User: What surface of the target, a DUF2019 domain-containing protein from Bacillaceae, does this nanobody cover?

Target: MDERVNKFKEIAKKRWEYLNNDDSTKGNKYYDELLSIAKDLHSENKLHELCVLLENENIGVQFESASKLLTLSIDKVVKTLETITEKKGTLPFSAKMTLRQWRAGNLKF

Starting nanobody: QLQLVESGGGLVQAGGSMRLSCAASRNIIDYLMGWHRQAPGKQRELVAKILETSTSYADSVKGRFTISRDNTKNTVYLQMNSLKVEDTAVYYCAARDMSIAYMYWGQGTQVTVSS

Here is the predicted structure of the unmutated complex.
Amino acid sequence: MDERVNKFKEIAKKRWEYLNNDDSTKGNKYYDELLSIAKDLHSENKLHELCVLLENENIGVQFESASKLLTLSIDKVVKTLETITEKKGTLPFSAKMTLRQWRAGNLKF
Amino acid sequence: QLQLVESGGGLVQAGGSMRLSCAASRNIIDYLMGWHRQAPGKQRELVAKILETSTSYADSVKGRFTISRDNTKNTVYLQMNSLKVEDTAVYYCAARDMSIAYMYWGQGTQVTVSS
């Protein structure tokens, strides 16, 4: 397992700690770091290694990994996002919006 | 990119009222909109937020401030009543893209409350 998978996990945890506590000043920095890791893994044909994170206990980790994995057309990815949307809160709302935008063809890399 | 422009700030006497406006460059219906403030030497703090019809406020402003939105005008408002000297700060409009949780910030508007 590429060591960047664990780094992705830790950054995703931290990002959602800030976002859930209304301390969003660093949210974009962490988003950019997550996206950078995903792009690097994708360019090396390793993006699928994030799939181990879909079952992580932290729903922020589930959301961030699933969001980056949508481009691989894996059924489990959409299912993970759908399961998150059944909960209440801003993260589940984000999962709902992500699925809506993906199905409409509006999500960008 | 979403651009946010605040207006309505200025000088007001303690006990007075002021209304801030935030004009967005496009439709904001799917955004979590908010107002944050930063006093000199302090960290930026959330004042109020609105997602769809659900609102939330910092304890220090509950009962005095009201956030609202007009989606037809792509505008968010902060009505500030019973202003106190400690409300003096730069007020920032913020928008969170709910799909990727990316934050967009305005440049801020100064609110100064004098005794």

Reply: It covers a largely helical surface, with the target's Arg15, Trp16, Leu19, Ser24, Asn28 and Tyr31 in one part and Thr90, Phe93, Ser94, Met97 and Thr98 in another. The nanobody's CDR3 loop spans both, while CDR2 reaches the target's Phe93 and Asp22. Numbering is sequential along each chain and follows no antibody scheme. Every structure and binding outcome here comes from computation, not measurement.

User: What does I100V do in CDR3?

Reply: I100V is predicted to bind about as well as the starting design, which stays in place. Valine is a carbon shorter than isoleucine, yet it still rests against the target's Tyr31 and keeps the backbone hydrogen bond to Arg15.

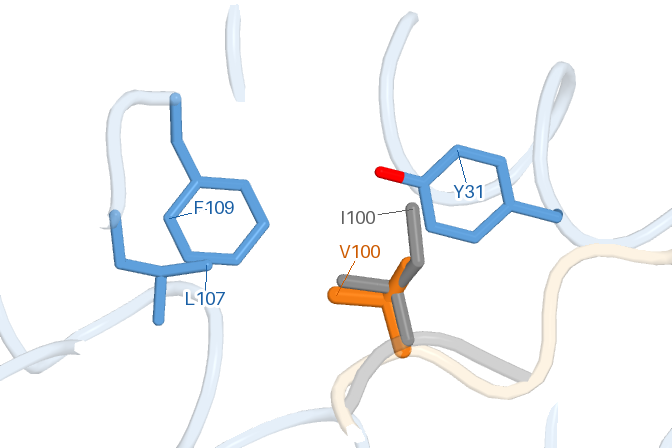
I100V is shown with the old side chain in gray, the new one in orange, and the target's Tyr31, Leu107 and Phe109 in blue. Here and below, any dashes link polar atoms that lie close in one sampled model; the discussion ignores those that don't recur across predictions.

User: How about Y102P, further along the loop?

Reply: Y102P is predicted to bind far worse. The binder's Tyr102 lies against the target's Asn28 and Tyr31, and with proline no reliable complex emerges. Proline both removes the aromatic ring and constrains the backbone, so either could be responsible.

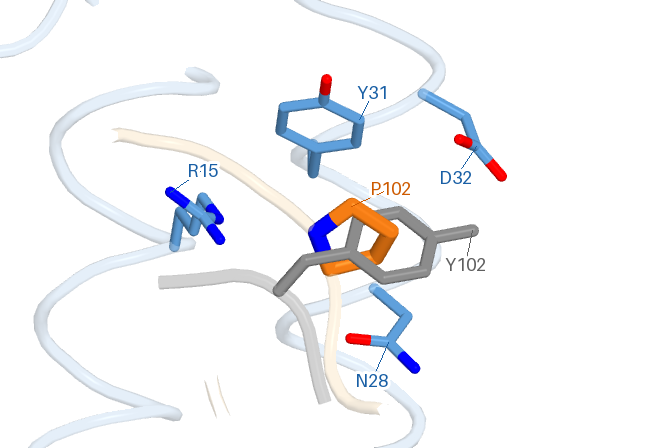
Y102P is shown with the target's Arg15, Asn28, Tyr31 and Asp32.

User: What if I100M and Y102F come together?

Reply: With I100M and Y102F, the mutant is predicted to bind worse. Methionine keeps the backbone bond to the target's Arg15 but loses isoleucine's contact with Tyr31. Phenylalanine, lacking tyrosine's hydroxyl, still meets Tyr31 but no longer Asn28. A hydrogen bond appears between the binder's Asp30 and the target's Gln101, apparently without compensating. Neither change can be blamed alone.

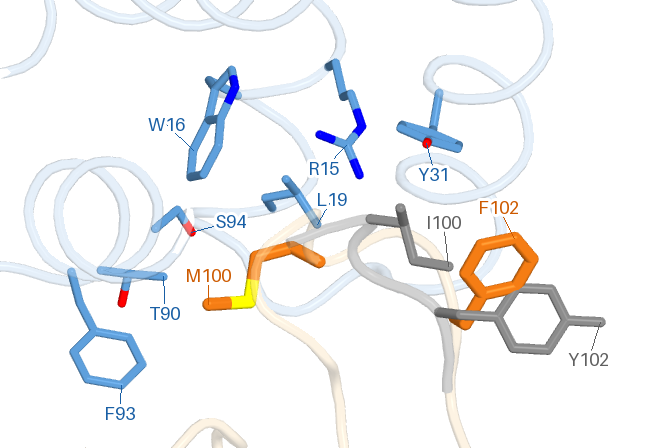
I100M and Y102F are shown with the old binder laid onto the new pose, near target residues including Arg15, Trp16 and Tyr31.

User: And Y102T?

Reply: Predicted binding is far worse for Y102T. No dependable pose replaces the one in which tyrosine meets the target's Asn28 and Tyr31. Threonine has a hydroxyl too, but its short, branched side chain probably cannot cover that surface.

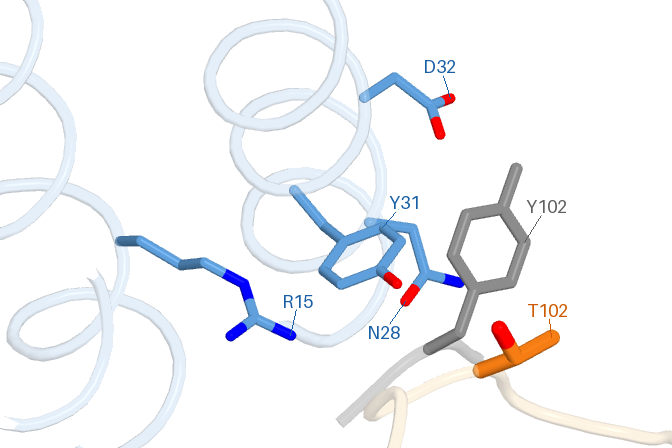
Y102T appears beside the target's Arg15, Asn28, Tyr31 and Asp32.

User: What happens with S99A and M103Y, both in CDR3?

Reply: S99A with M103Y is predicted to bind better, so both are carried forward in the best design so far. Like serine, Ala99 touches the target's Met97 and bonds through its backbone to Thr98. Like methionine, Tyr103 touches the target's Ser24 and bonds through its backbone to Asn28.

The differences lie elsewhere. The binder's Tyr102 gains a hydrogen bond to the target's Asp32, and framework Trp105 gains one to Ser24. The binder's Leu46 and Lys49 let go of the target's Asp22, and its Glu52 leaves Phe93. This suggests the nanobody settles differently, though neither change can take sole credit.

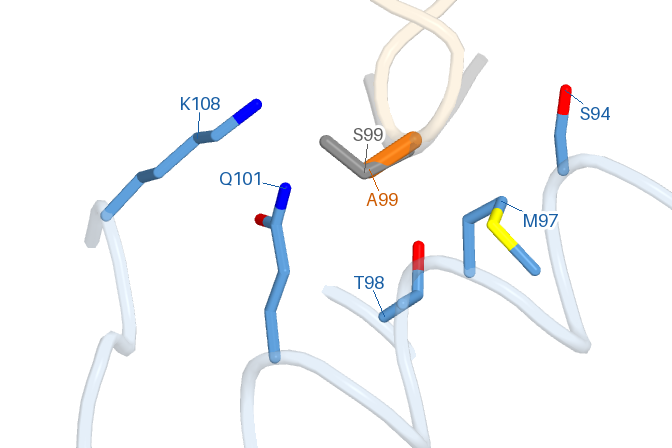
S99A is shown with the target's Ser94, Met97, Thr98, Gln101 and Lys108.

User: How does I100V fare on this new background?

Reply: I100V again leaves predicted binding about the same, and Ile100 stays. Both branched, hydrophobic residues meet the target's Tyr31 and hold the backbone bond to Arg15, so isoleucine's extra carbon seems to add little.

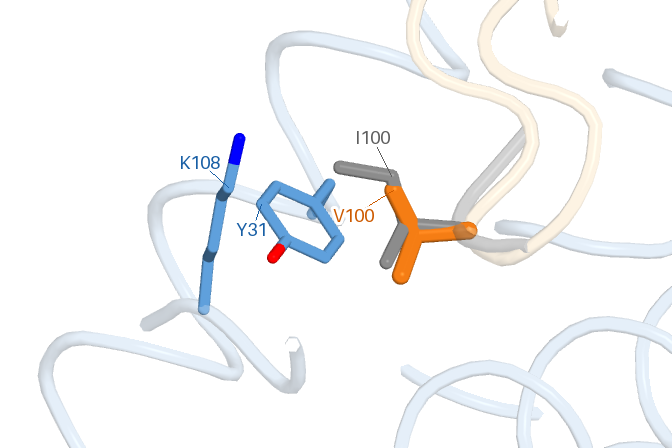
I100V appears with the target's Tyr31 and Lys108.

User: What about Y102R?

Reply: Y102R is predicted to bind on a par with the best design so far and is not kept. Arginine still lies along the target's Asn28 and Tyr31, and a salt bridge replaces tyrosine's hydrogen bond to Asp32. The binder's Asp30 also reaches the target's Met97, while its Lys49 and Glu52 regain Asp22 and Phe93, respectively. A long side chain with a hydrogen-bonding tip can apparently stand in for tyrosine.

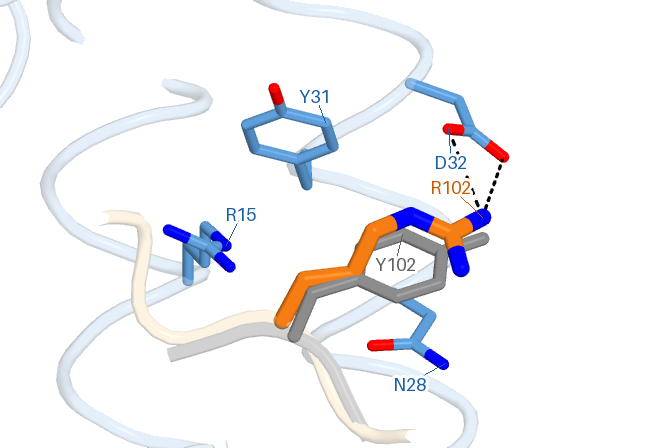
Y102R is drawn with the target's Arg15, Asn28, Tyr31 and Asp32.

User: And Y102S?

Reply: The Y102S mutant is predicted to bind far worse. Tyrosine spans the target's Asn28, Tyr31 and Asp32, whereas the serine version cannot be placed with confidence. As with threonine, a hydroxyl close to the backbone seems a poor substitute.

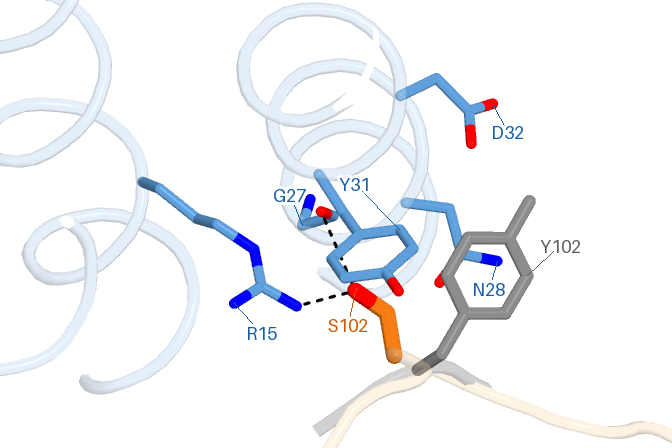
Y102S is shown with the target's Arg15, Gly27, Asn28, Tyr31 and Asp32.

User: What does Y102A give?

Reply: Y102A is also predicted to bind far worse. Alanine only grazes the target's Asn28, giving up Tyr31 and Asp32. The binder's Leu46 and Lys49 return to the target's Asp22, and its Glu52 to Phe93, but these contacts appear to be worth much less than those of tyrosine.

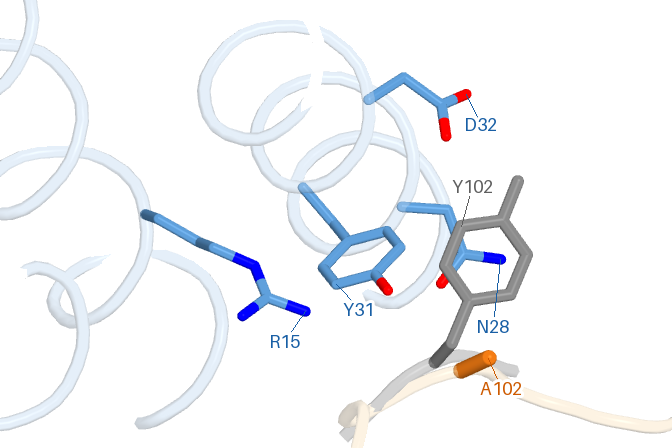
Y102A appears with the target's Arg15, Asn28, Tyr31 and Asp32.

User: How about Y103W next door?

Reply: Y103W makes no real difference to predicted binding, so Tyr103 remains. Tryptophan keeps the same contact with the target's Ser24 and the backbone bond to Asn28, and its larger ring system finds no new partner.

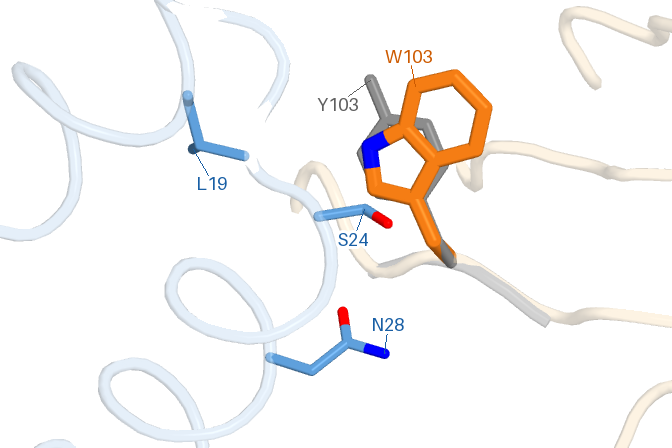
Y103W is shown with the target's Leu19, Ser24 and Asn28.

User: What comes of pairing D97H with A101F in CDR3?

Reply: Together, D97H and A101F are predicted to bind about as well as the best design so far, and neither is retained. Histidine, like aspartate, only brushes the target's Gln101. Phenylalanine keeps alanine's backbone bond to the target's Arg15 and contact with Trp16, and adds Leu19, Thr90 and Ser94. There is evidently room for a ring, but the contacts do not explain why the pair brings no gain.

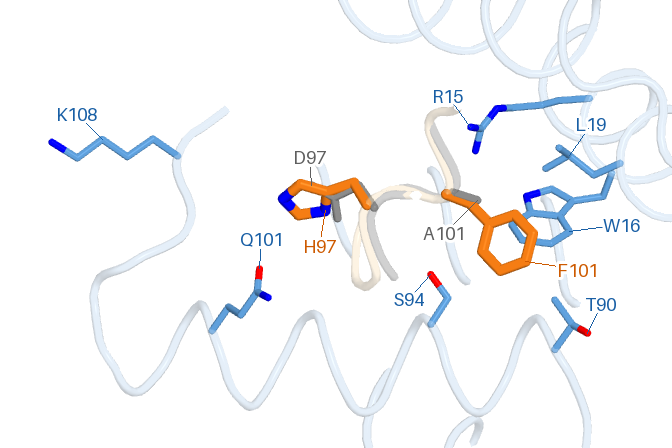
A101F and D97H are drawn with target residues including Arg15, Trp16, Leu19, Thr90, Ser94 and Gln101.

User: And R96G, near the start of CDR3?

Reply: With R96G, the nanobody is predicted to bind far worse. Its Arg96 only skims the target's Trp16, Thr90 and Ser94, yet the glycine mutant has no trustworthy pose. Such light contacts do not account for the drop. Arginine may support the loop's shape, or glycine may make it too flexible.

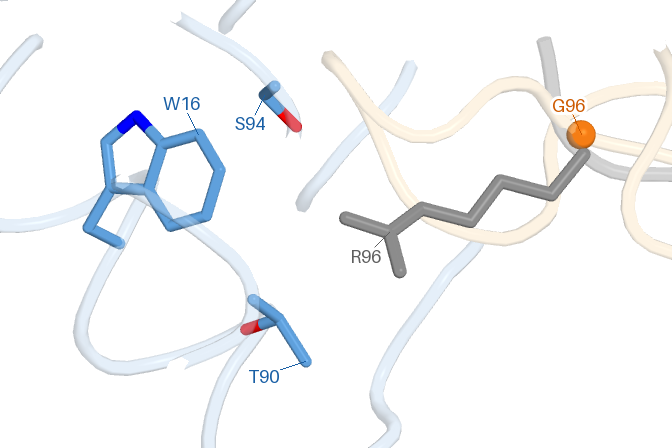
R96G is shown with the mutant laid onto the earlier design's pose, beside the target's Trp16, Thr90 and Ser94.

User: What about I100P with Y103I?

Reply: The combination of I100P and Y103I is predicted to bind worse. Proline still touches the target's Tyr31 but loses the backbone bond to Arg15. Isoleucine keeps tyrosine's links to the target's Ser24 and Asn28 and adds Gly27.

Nearby, the binder's Ala99 and Tyr102 lose their hydrogen bonds to the target's Thr98 and Asp32, and its Ala101 leaves Trp16. The binder's Asp30, Arg44 and Leu46 pick up the target's Met97, Thr25 and Asp22, respectively. Proline plausibly distorts the loop, but its effect is not isolated.

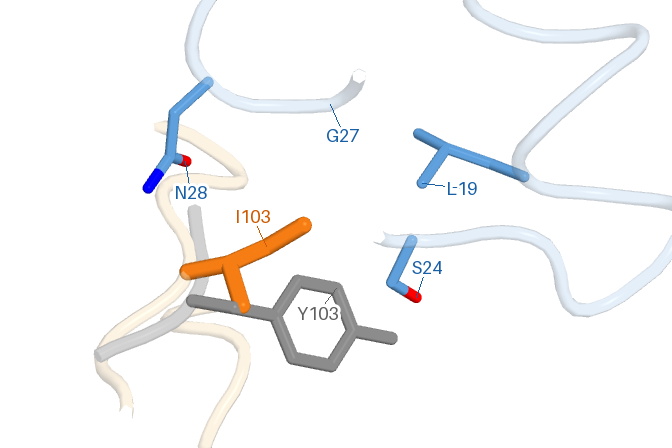
Y103I appears with the target's Leu19, Ser24, Gly27 and Asn28.

User: How does A99D do?

Reply: Predicted binding holds about level with A99D, and Ala99 stays. Aspartate keeps the contact with the target's Met97 and the backbone bond to Thr98, and now also leans against Thr98. The binder's Leu46, Lys49 and Glu52 recover their starting contacts, while its Trp105 loses the bond to the target's Ser24. These shifts may cancel out.

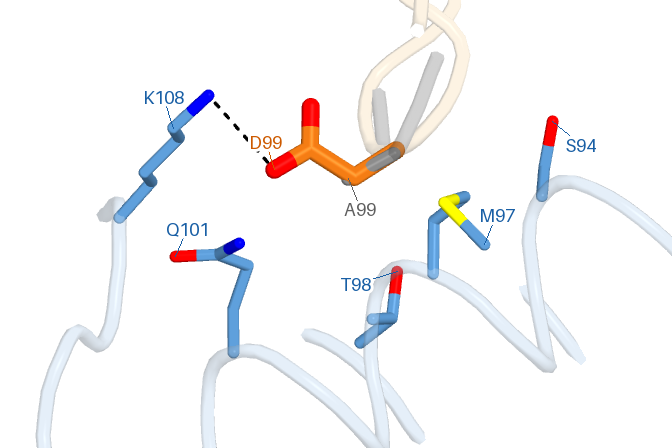
A99D is shown with the target's Ser94, Met97, Thr98, Gln101 and Lys108.

User: What does L51F do in CDR2?

Reply: L51F is predicted to bind better and joins the best design so far. Leucine meets only the target's Phe93, while phenylalanine reaches both Phe93 and Met97. The binder's Asp30 also comes against Met97. Aromatic rings pair well with other rings and with methionine, so fuller coverage of this hydrophobic patch is a likely reason.

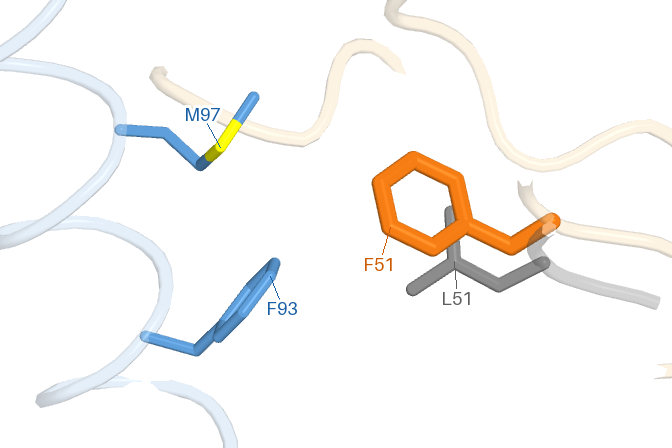
L51F is drawn with the target's Phe93 and Met97.

User: And A101N, back in CDR3?

Reply: A101N is predicted to bind neither better nor worse, so Ala101 is kept. Asparagine preserves the backbone bond to the target's Arg15 and the contact with Trp16, adding contact with Leu19 and a hydrogen bond to Ser94. However, the binder's Met98 loses touch with the target's Met97. That loss, or the cost of taking an amide out of water, may offset the additions.

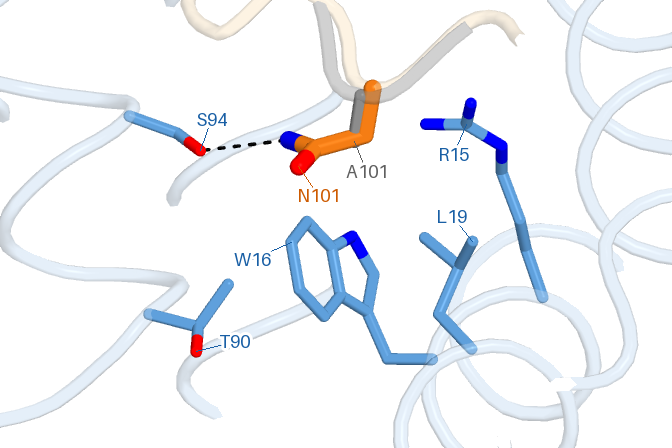
A101N appears with the target's Arg15, Trp16, Leu19, Thr90 and Ser94.

User: What happens with M98A in the same loop?

Reply: The M98A mutant is predicted to bind better, and the change is carried forward. Though much smaller than methionine, alanine still touches the target's Phe93 and Met97 and keeps the backbone bond to Ser94. The binder's Arg96 gains hydrogen bonds to the target's Ser94 and the backbone of Thr90, and its Ala99 gains a backbone bond to Ser94. The binder's Asp30 loses its contact with Met97 and a salt bridge to the target's Arg100. Removing bulk probably lets the loop sit closer to the helix.

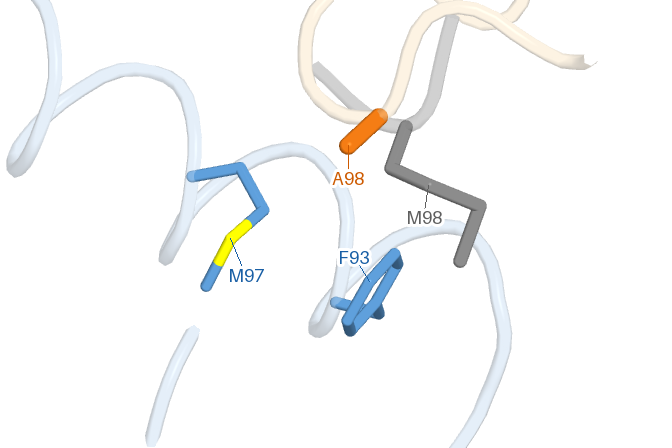
M98A is shown with the target's Phe93 and Met97.

User: Which design is best overall?

Reply: The one carrying L51F, M98A, S99A and M103Y is predicted to bind far better than the start, with a confidently modelled interface.

Its sequence is: QLQLVESGGGLVQAGGSMRLSCAASRNIIDYLMGWHRQAPGKQRELVAKIFETSTSYADSVKGRFTISRDNTKNTVYLQMNSLKVEDTAVYYCAARDAAIAYYYWGQGTQVTVSS

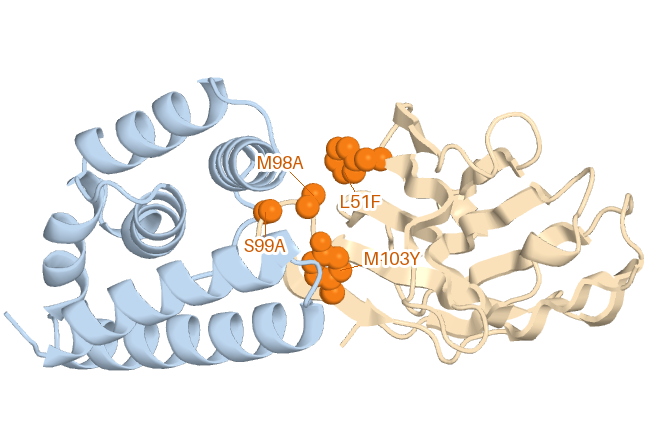
The whole final complex shows the target in pale blue and the binder in pale orange, with side chains that differ from the start as orange spheres.

User: So what does this target want from a binder?

Reply: The predictions favor a CDR3 whose backbone, from positions 98 to 103, hydrogen-bonds to the target's Arg15, Asn28, Ser94 and Thr98. Binder position 102 needs a long side chain with a polar tip, tyrosine or arginine, to cover the target's Asn28 and Tyr31 and reach Asp32. They also favor arginine at binder position 96, with a small alanine at 98 and phenylalanine at 51 sharing the target's Phe93 and Met97.

Other binder positions allow more choice: isoleucine or valine at 100, alanine or aspartate at 99, and tyrosine or tryptophan at 103. Alanine suffices at 101, where larger residues add contacts without a predicted gain.

The predictions argue against short side chains or proline at 102 and glycine at 96. They also disfavor I100M with Y102F and I100P with Y103I, though those changes are judged only as pairs.